Q: An arginine on an exposed strand of the target, an Escherichia coli fimbria/pilus periplasmic chaperone, faces a 63-residue minibinder.

The target is: GKTSIFSHPVYLFLRKFSLQDSRGGSGNKKTPFIITPPLFKLDPDKNNVLRIVNIEDTLPKDRESVYWINVKAIPAKSAENENKNVLQIAVRTRLKLFYRPKGLPGSNLEAMKQLRFQCQNNQIVVNNDSAYNLTFNQFSINGQKIERAGMVLAKGKLNINLPAGTGNAHEVKYSIINDFGVAGEMLTKPIN

The starting binder is: MKATARKKGDFLEFELEDNLINVEEIEIKQKKRKDPNSIALELKFKDKDGKVLAKAEIEAVIN

This is the structural model for those sequences.
């Protein structure tokens, strides 16, 4: 045909990132998960399956936990066709995953309605007393939007800097990404 | 489904913004592409029963 299809193998490396662990730390603790296989060659038009295995069952049973994995794809042809000064560009995909124990009280939708907001030290403190991690879709303070407000962990807090020029911060409007990856309703809460 | 991309040294990094719950398998397929300097991947995220919870497609041109 007139259209050329180019395919070459890639190498995938799997690395787990630190997990925010409610039991005593962040960043440096090993996760209870392994990812198999840790390395494989993926030929064109082929697929492979990665399995995430919980080997220690040590995560809290009363709240969601979050962890990240990293899937790095490196073209095999770039190693063979290293044109001396051609850079080796890899594609790294960082994935945020939740572990949700069975039997948590309430729901993600109920949890999003329970957020509380306080103003302290020129920041908005977001308080999440629920068992669910809550990821913001939209977030505004006194009508001023905050890009990428982030996520407040189950039974945790999140600090958000007030934008410059925000006077007496009194109101947050927000929506939360639900279990299906879709934004829920916009909610309005006072800032105490 | 939504992804942000940024250059990190010798990497193009894609961060998927969807929150995926209790994923136990990730199926990765290398897709066909027209550009010899590109990477094209399809990811399917599955739960313990093999149900596909979400799909993502990632394509990057490598220069």
């Amino acid at each position: 045909g007139k259209t050329s299809i180019f395919s070459h193998p890639v190498y995938l490396f799997l690395r787990k990132f630190s997990l925010q662990d409610s039991r005593g730390g962040s960043g440096n603790k090993k996760t209870p998960f392994i990812i198999t296989p840790p390395l494989f060659k993926l030929d064109p038009d082929k697929n492979n399956v990665l399995r995430i295995v919980n080997i220690e069952d040590t995560l809290p049973k009363d709240r969601e936990s979050v962890y990240w994995i990293n899937v790095k794809a490196i073209p095999a042809k770039s190693a063979e066709n290293e044109n001396k000064n051609v850079l080796q560009i890899a594609v790294r995909t960082r994935l945020k995953l939740f572990y949700r124990p069975k039997g948590l009280p309430g729901s993600n939708l109920e949890a999003m309605k329970q957020l509380r907001f306080q103003c302290q030290n020129n920041q908005i403190v977001v308080n999440n007393d629920s068992a669910y991690n809550l990821t913001f879709n939209q977030f505004s303070i006194n009508g001023q939007k905050i890009e990428r407000a982030g996520m407040v962990l189950a039974k945790g807090k999140l600090n958000i800097n007030l934008p410059a020029g925000t006077g007496n911060a009194h109101e947050v409007k927000y929506s939360i990404i639900n279990d299906f990856g879709v934004a829920g309703e916009m909610l309005t809460k006072p800032i105490n | 489904m939504k992804a942000t991309a940024r250059k990190k040294g010798d990497f193009l990094e894609f961060e998927l913004e969807d929150n995926l719950i209790n994923v136990e398998e990730i199926e990765i397929k290398q897709k066909k592409r027209k550009d010899p300097n590109s990477i094209a991947l399809e990811l399917k995220f599955k739960d313990k029963d093999g149900k596909v919870l979400a799909k993502a497609e990632i394509e990057a041109v490598i220069n």

How do they meet?

A: That arginine is target Arg92. The binder's second strand pairs with its strand, and the third with target Asn48 to Ile52. All structures here are modeled, so every effect on binding is a prediction.

Q: What comes of aspartate in place of Glu13 and leucine in place of Ile62 in the binder?

A: Predicted binding is essentially unchanged, so the start remains the incumbent, the best design so far. Asp13, on the second strand, keeps the salt bridge to target Arg92. Leu62, near the chain's end, still touches target Pro75 and Ile89.

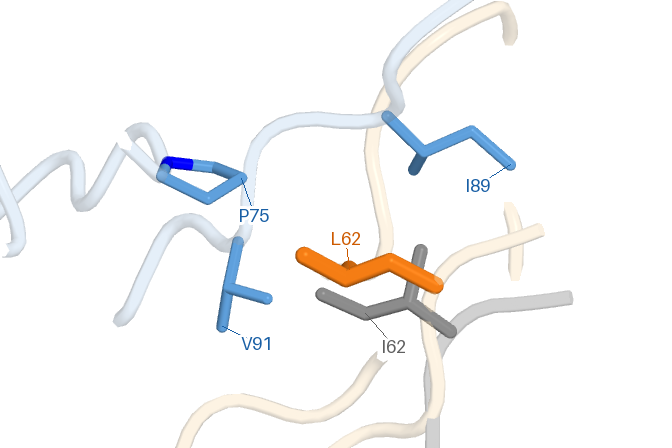
Leucine in place of Ile62 near target Pro75 and Ile89, with the old side chain gray, the new orange and target residues blue. Throughout, dashed lines are the polar contacts of just the one model drawn; a bond that most other predictions lack is treated as absent in the text.

Q: And lysine in place of Glu25, with glutamate in place of Gln30, on the third strand?

A: This variant ranks lower. Lys25 trades a salt bridge with target Arg51 for a like charge beside it. Glu30 loses glutamine's hydrogen bonds to the target backbone, plausibly in part because a carboxylate cannot donate them. Either could be responsible.

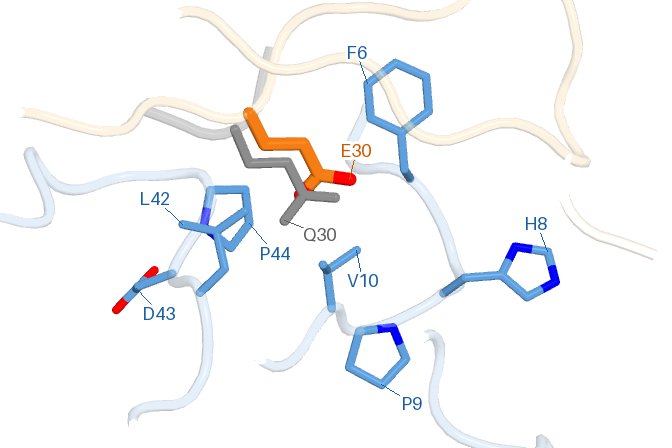
Glutamate in place of Gln30 near target His8, Leu42 and Asp43.

Q: What about asparagine in place of Ile28 and leucine in place of Asn63?

A: The pair is predicted to impair binding. Asn28 keeps the third strand's backbone bond to target Asn48 but loses contact with target Leu50, a nonpolar neighbor that probably suits isoleucine better. The terminal residue only grazes the target either way.

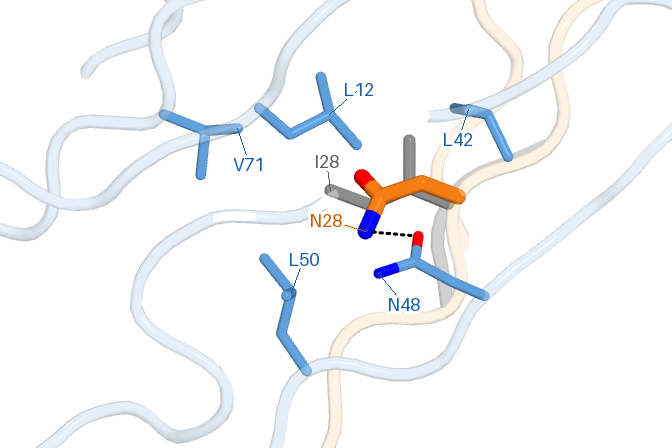
Asparagine in place of Ile28 near target Leu12 and Leu50.

Q: Tryptophan in place of Leu20 and asparagine in place of Lys32, both in loops?

A: Predicted binding is greatly reduced. Trp20 still meets target Leu97 and Phe98, while residue 32 shifts from target Asp45 to Ile5, and binder Asp10 loses its backbone bond to target Ala90. The bulky ring may disturb the fit, but the contacts leave the size of the drop unexplained.

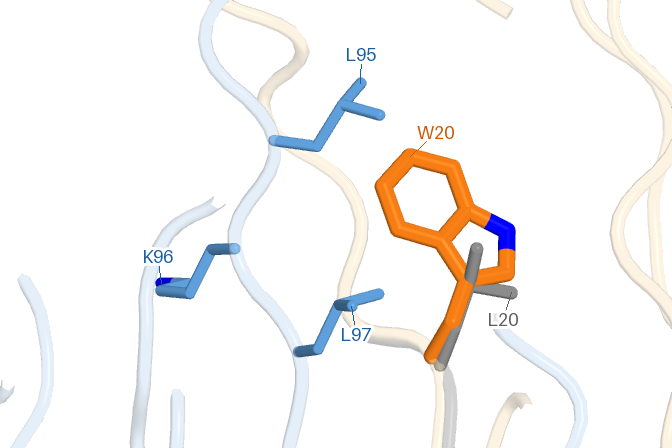
Tryptophan in place of Leu20 near target Leu97.

Q: Phenylalanine in place of Asn22 and leucine in place of Glu24?

A: It ranks far lower, and no reliable bound arrangement emerges. In the incumbent, loop residue Asn22 hydrogen-bonds to the backbone of target Phe98 and Arg100, and Glu24 pairs with target Ile52. Losing polar side chains at this junction may matter, though neither replacement can be singled out.

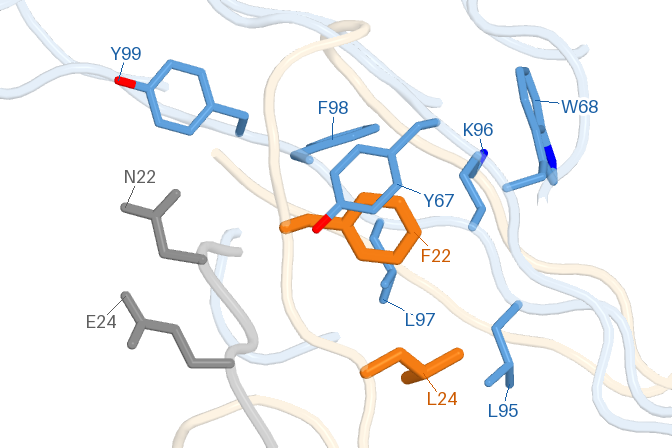
Phenylalanine in place of Asn22 and leucine in place of Glu24, laid onto the earlier pose near target Tyr67, Leu97 and Phe98.

Q: Glycine in place of Asp18 and histidine in place of Gln30?

A: Predicted binding is improved, and this becomes the incumbent. His30 rests against target Val10, Leu42, Asp43 and Pro44 and keeps a hydrogen bond to the Leu42 backbone; unlike glutamate, it can donate one. Gly18 hardly reaches the target but may relax its loop, where binder Asn19 exchanges a bond to target Lys96 for one to Ile177. Either replacement could contribute.

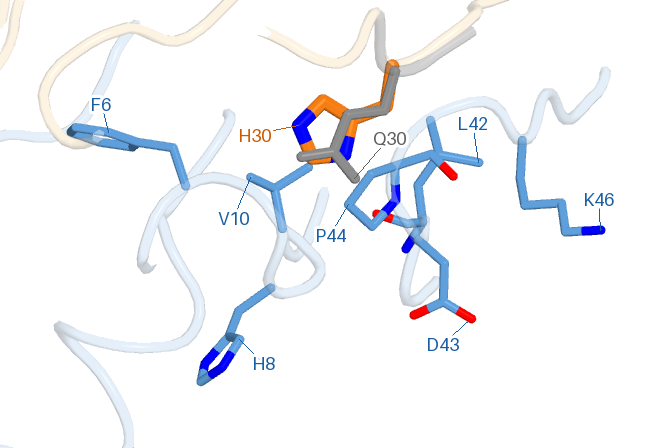
Histidine in place of Gln30 near target Val10, Leu42 and Pro44.

Q: Lysine in place of Leu16 and isoleucine in place of Leu20?

A: This variant is predicted to bind much worse. Lys16, on the second strand, loses contact with target Thr93 and brings a charge beside target Leu95. Ile20 no longer touches target Leu97. Backbone bonds survive at both positions, which suggests that side-chain fit is at issue.

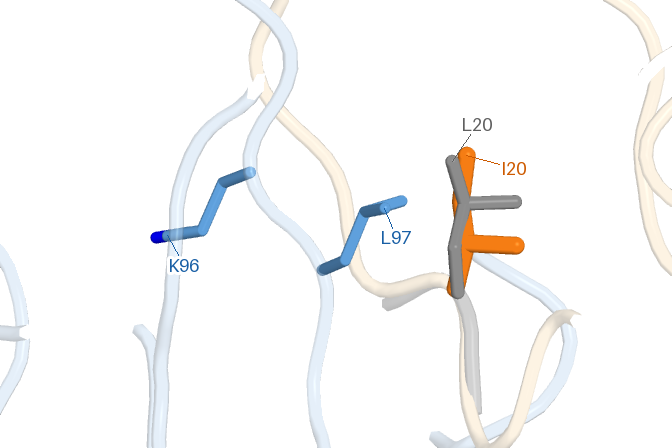
Isoleucine in place of Leu20 near target Lys96 and Leu97.

Q: Leucine in place of Lys29 and tyrosine in place of Ile62?

A: The ranking holds about level, and the incumbent stays. Leu29, on the third strand, adds target Asp45 to its contact with Asn47, and Tyr62 reaches target Pro75 as well as Ile89. Extra contact alone need not help.

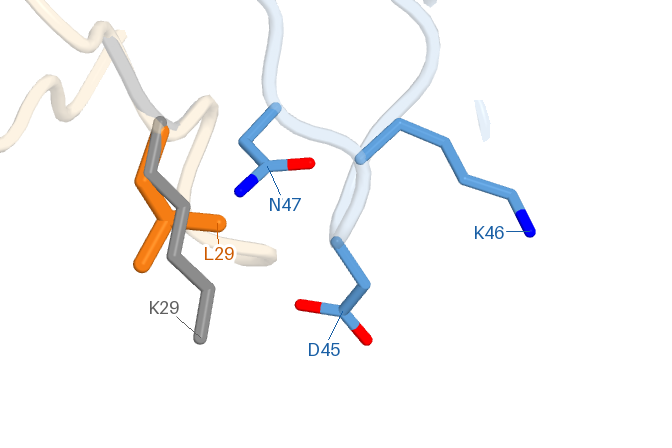
Leucine in place of Lys29 near target Asp45 and Asn47.

Q: Valine in place of Ile21 and tyrosine in place of Leu43?

A: The variant ranks higher, and both replacements carry forward. On the fourth strand, leucine only brushes target Thr93, whereas Tyr43 hydrogen-bonds to it and lies against target Val71. A longer ring with a hydroxyl plausibly suits that partly polar spot. Val21, in the loop, keeps target Phe98 and Arg100 but releases Asp179; its share is unknown.

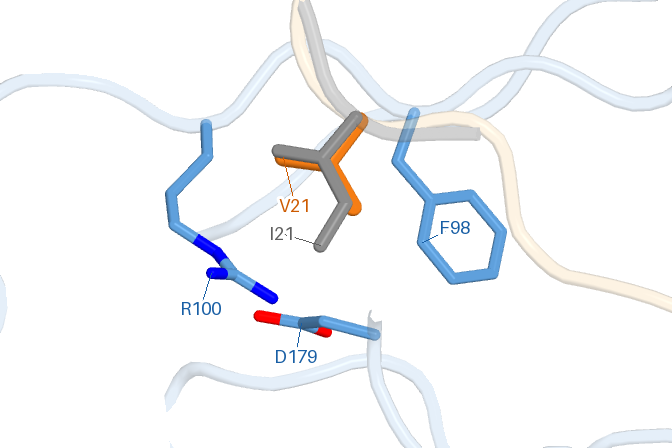
Valine in place of Ile21 near target Phe98, Arg100 and Asp179.

Q: Threonine in place of Phe11 and isoleucine in place of Leu53?

A: Predicted binding is about unchanged, and neither is kept. Thr11, on the second strand, touches target Ala90 and Arg92 as phenylalanine does, so a ring seems unnecessary. Residue 53, on the fifth strand, goes from no lasting contact to grazing target Phe180.

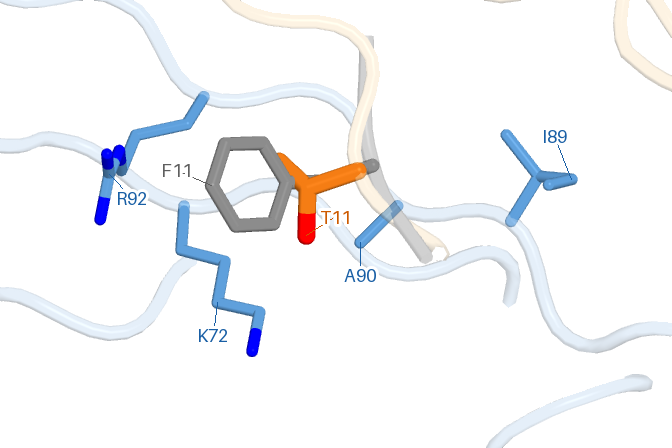
Threonine in place of Phe11 near target Ala90 and Arg92.

Q: Isoleucine in place of Leu12, again with isoleucine in place of Leu53?

A: This combination is predicted to improve binding and becomes the incumbent. The contacts don't explain it: residue 12 keeps its backbone bonds to target Ala90 and Arg92, and Ile53 has no lasting target contact. Isoleucine's preference for strands may steady the binder.

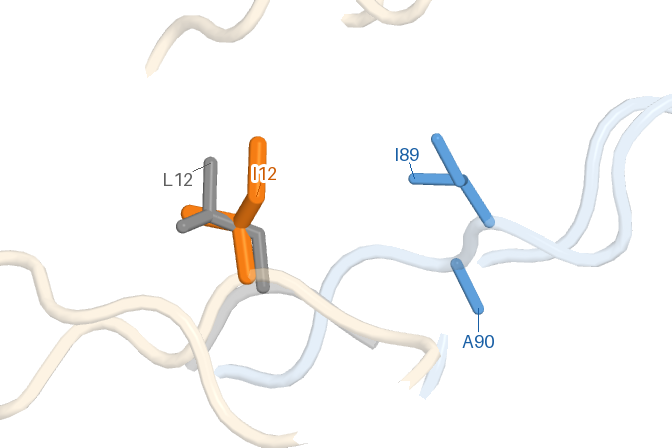
Isoleucine in place of Leu12 near target Ile89 and Ala90.

Q: Phenylalanine in place of Leu41 and asparagine in place of Tyr43, on the fourth strand?

A: Predicted binding is reduced. Phe41 settles against target Val10 and Ala73, where leucine makes little contact, but Asn43 loses target Val71 and Thr93. Polarity without tyrosine's reach appears insufficient, though the added bulk at 41 may also count.

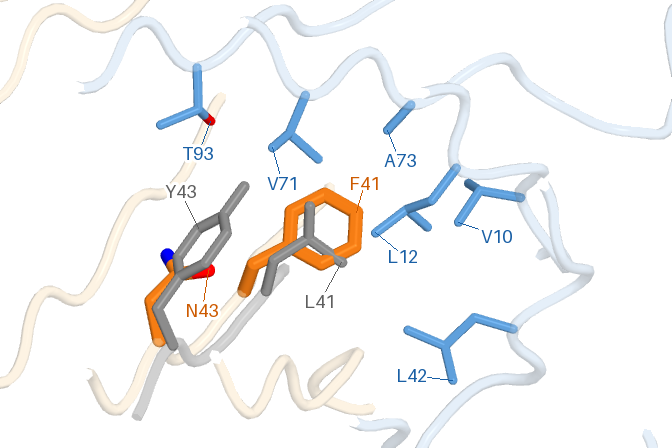
Phenylalanine in place of Leu41 and asparagine in place of Tyr43 near target Val10, Val71, Ala73 and Thr93.

Q: Aspartate in place of Glu15 and glutamate in place of Pro36?

A: It ranks lower. Asp15, on the second strand, gains a salt bridge to target Arg94, but loop residue 36 moves from target His8 to Ile5. Binder Lys32 and Arg33 also let go of target Phe6 and Ser7, so proline's rigidity may help position that loop.

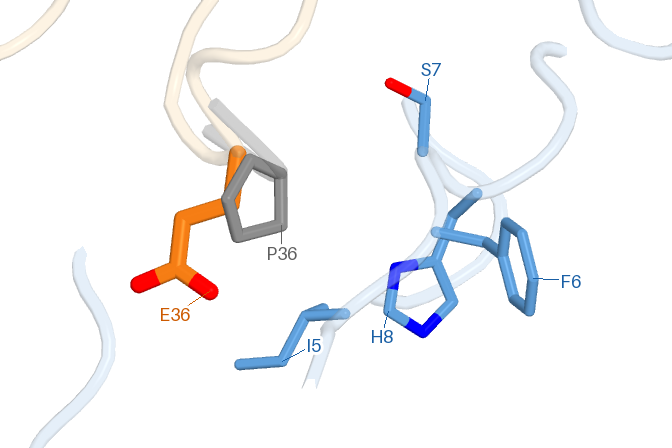
Glutamate in place of Pro36 near target Ile5 and His8.

Q: Methionine in place of Glu13 and phenylalanine in place of Ile39?

A: The variant is predicted to bind worse. Met13 touches target Arg92 but cannot form the salt bridge that either acid makes. Phe39, on the fourth strand, trades target Pro75 for Ala73, and the neighboring loop again loses target Phe6 and Ser7. Charge, bulk or both may be responsible.

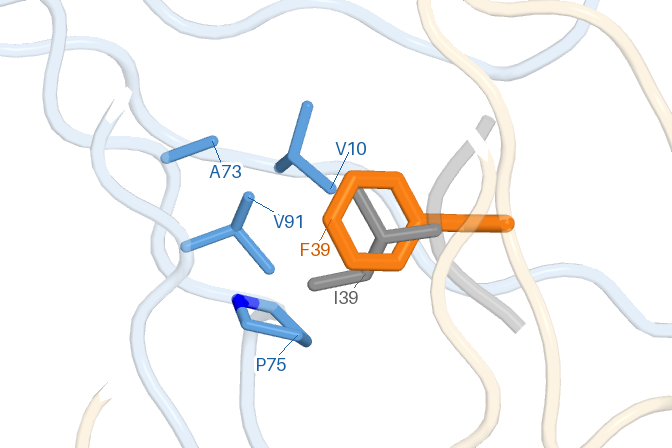
Phenylalanine in place of Ile39 near target Val10, Ala73, Pro75 and Val91.

Q: Tryptophan in place of Glu15 and tryptophan in place of Glu24?

A: Together they are predicted to impair binding. Trp15 leans on target Arg94, and Trp24 on target Phe33, Ile52, Asn54 and Tyr99. However, binder Glu25 and Ile26 lose packing against target Arg51 and Ile52, suggesting that the added bulk unsettles the third strand.

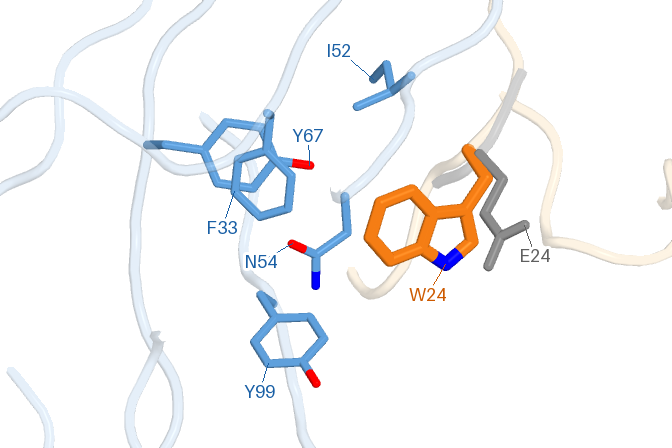
Tryptophan in place of Glu24 near target Phe33, Ile52 and Tyr99.

Q: Leucine in place of Ile12 and leucine in place of Tyr43?

A: Restoring these starting residues ranks lower. Leu12 keeps the same backbone bonds, while Leu43 loses the packing on target Val71 and the hydrogen bond to Thr93. This fits a role for tyrosine without separating it from position 12.

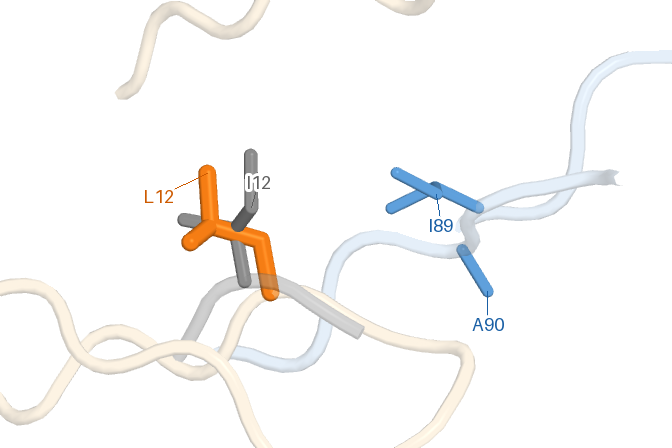
Leucine in place of Ile12 near target Ile89 and Ala90.

Q: Which design ranks highest overall?

A: The incumbent, carrying Ile12, Gly18, Val21, His30, Tyr43 and Ile53. It is predicted to bind far better than the start, with a confidently modeled interface.

Its sequence is: MKATARKKGDFIEFELEGNLVNVEEIEIKHKKRKDPNSIALEYKFKDKDGKVIAKAEIEAVIN

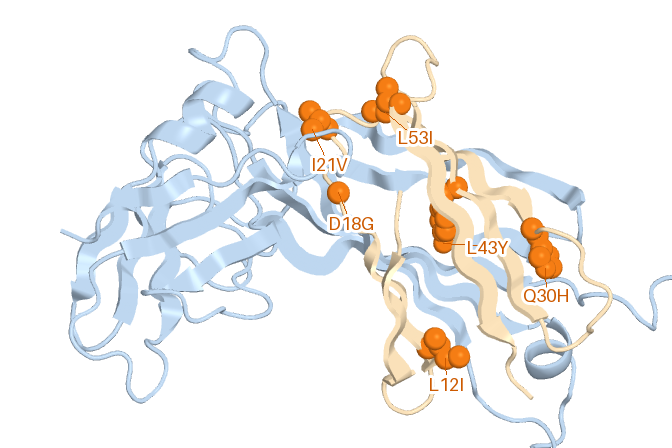
The whole final complex, with the target pale blue, the binder pale orange and side chains differing from the start as orange spheres.

Q: What does this target want from a binder?

A: The predictions favor backbone pairing along target Ala90 to Arg94 and Asn48 to Ile52, linked by a loop bonded to target Phe98. Because replacements come in pairs, individual preferences are inferences.

On the binder, they favor nonpolar side chains that fit: leucines at 16 and 20 against target Leu95 and Leu97, isoleucine at 28 against target Leu50, and isoleucine at 39 against target Pro75 and Val91. Histidine at 30 and tyrosine at 43 combine packing with hydrogen bonding. Acids at 13 and 25 complement target Arg92 and Arg51, while Ile12 and Pro36 may support the binder's shape. Positions 11, 29 and 62 appear tolerant.

They disfavor charge at 16 or 30, lysine facing target Arg51, a small polar residue at 28 or 43, hydrophobic replacements at 22 and 24 together, and large rings at 20, 24 or 39.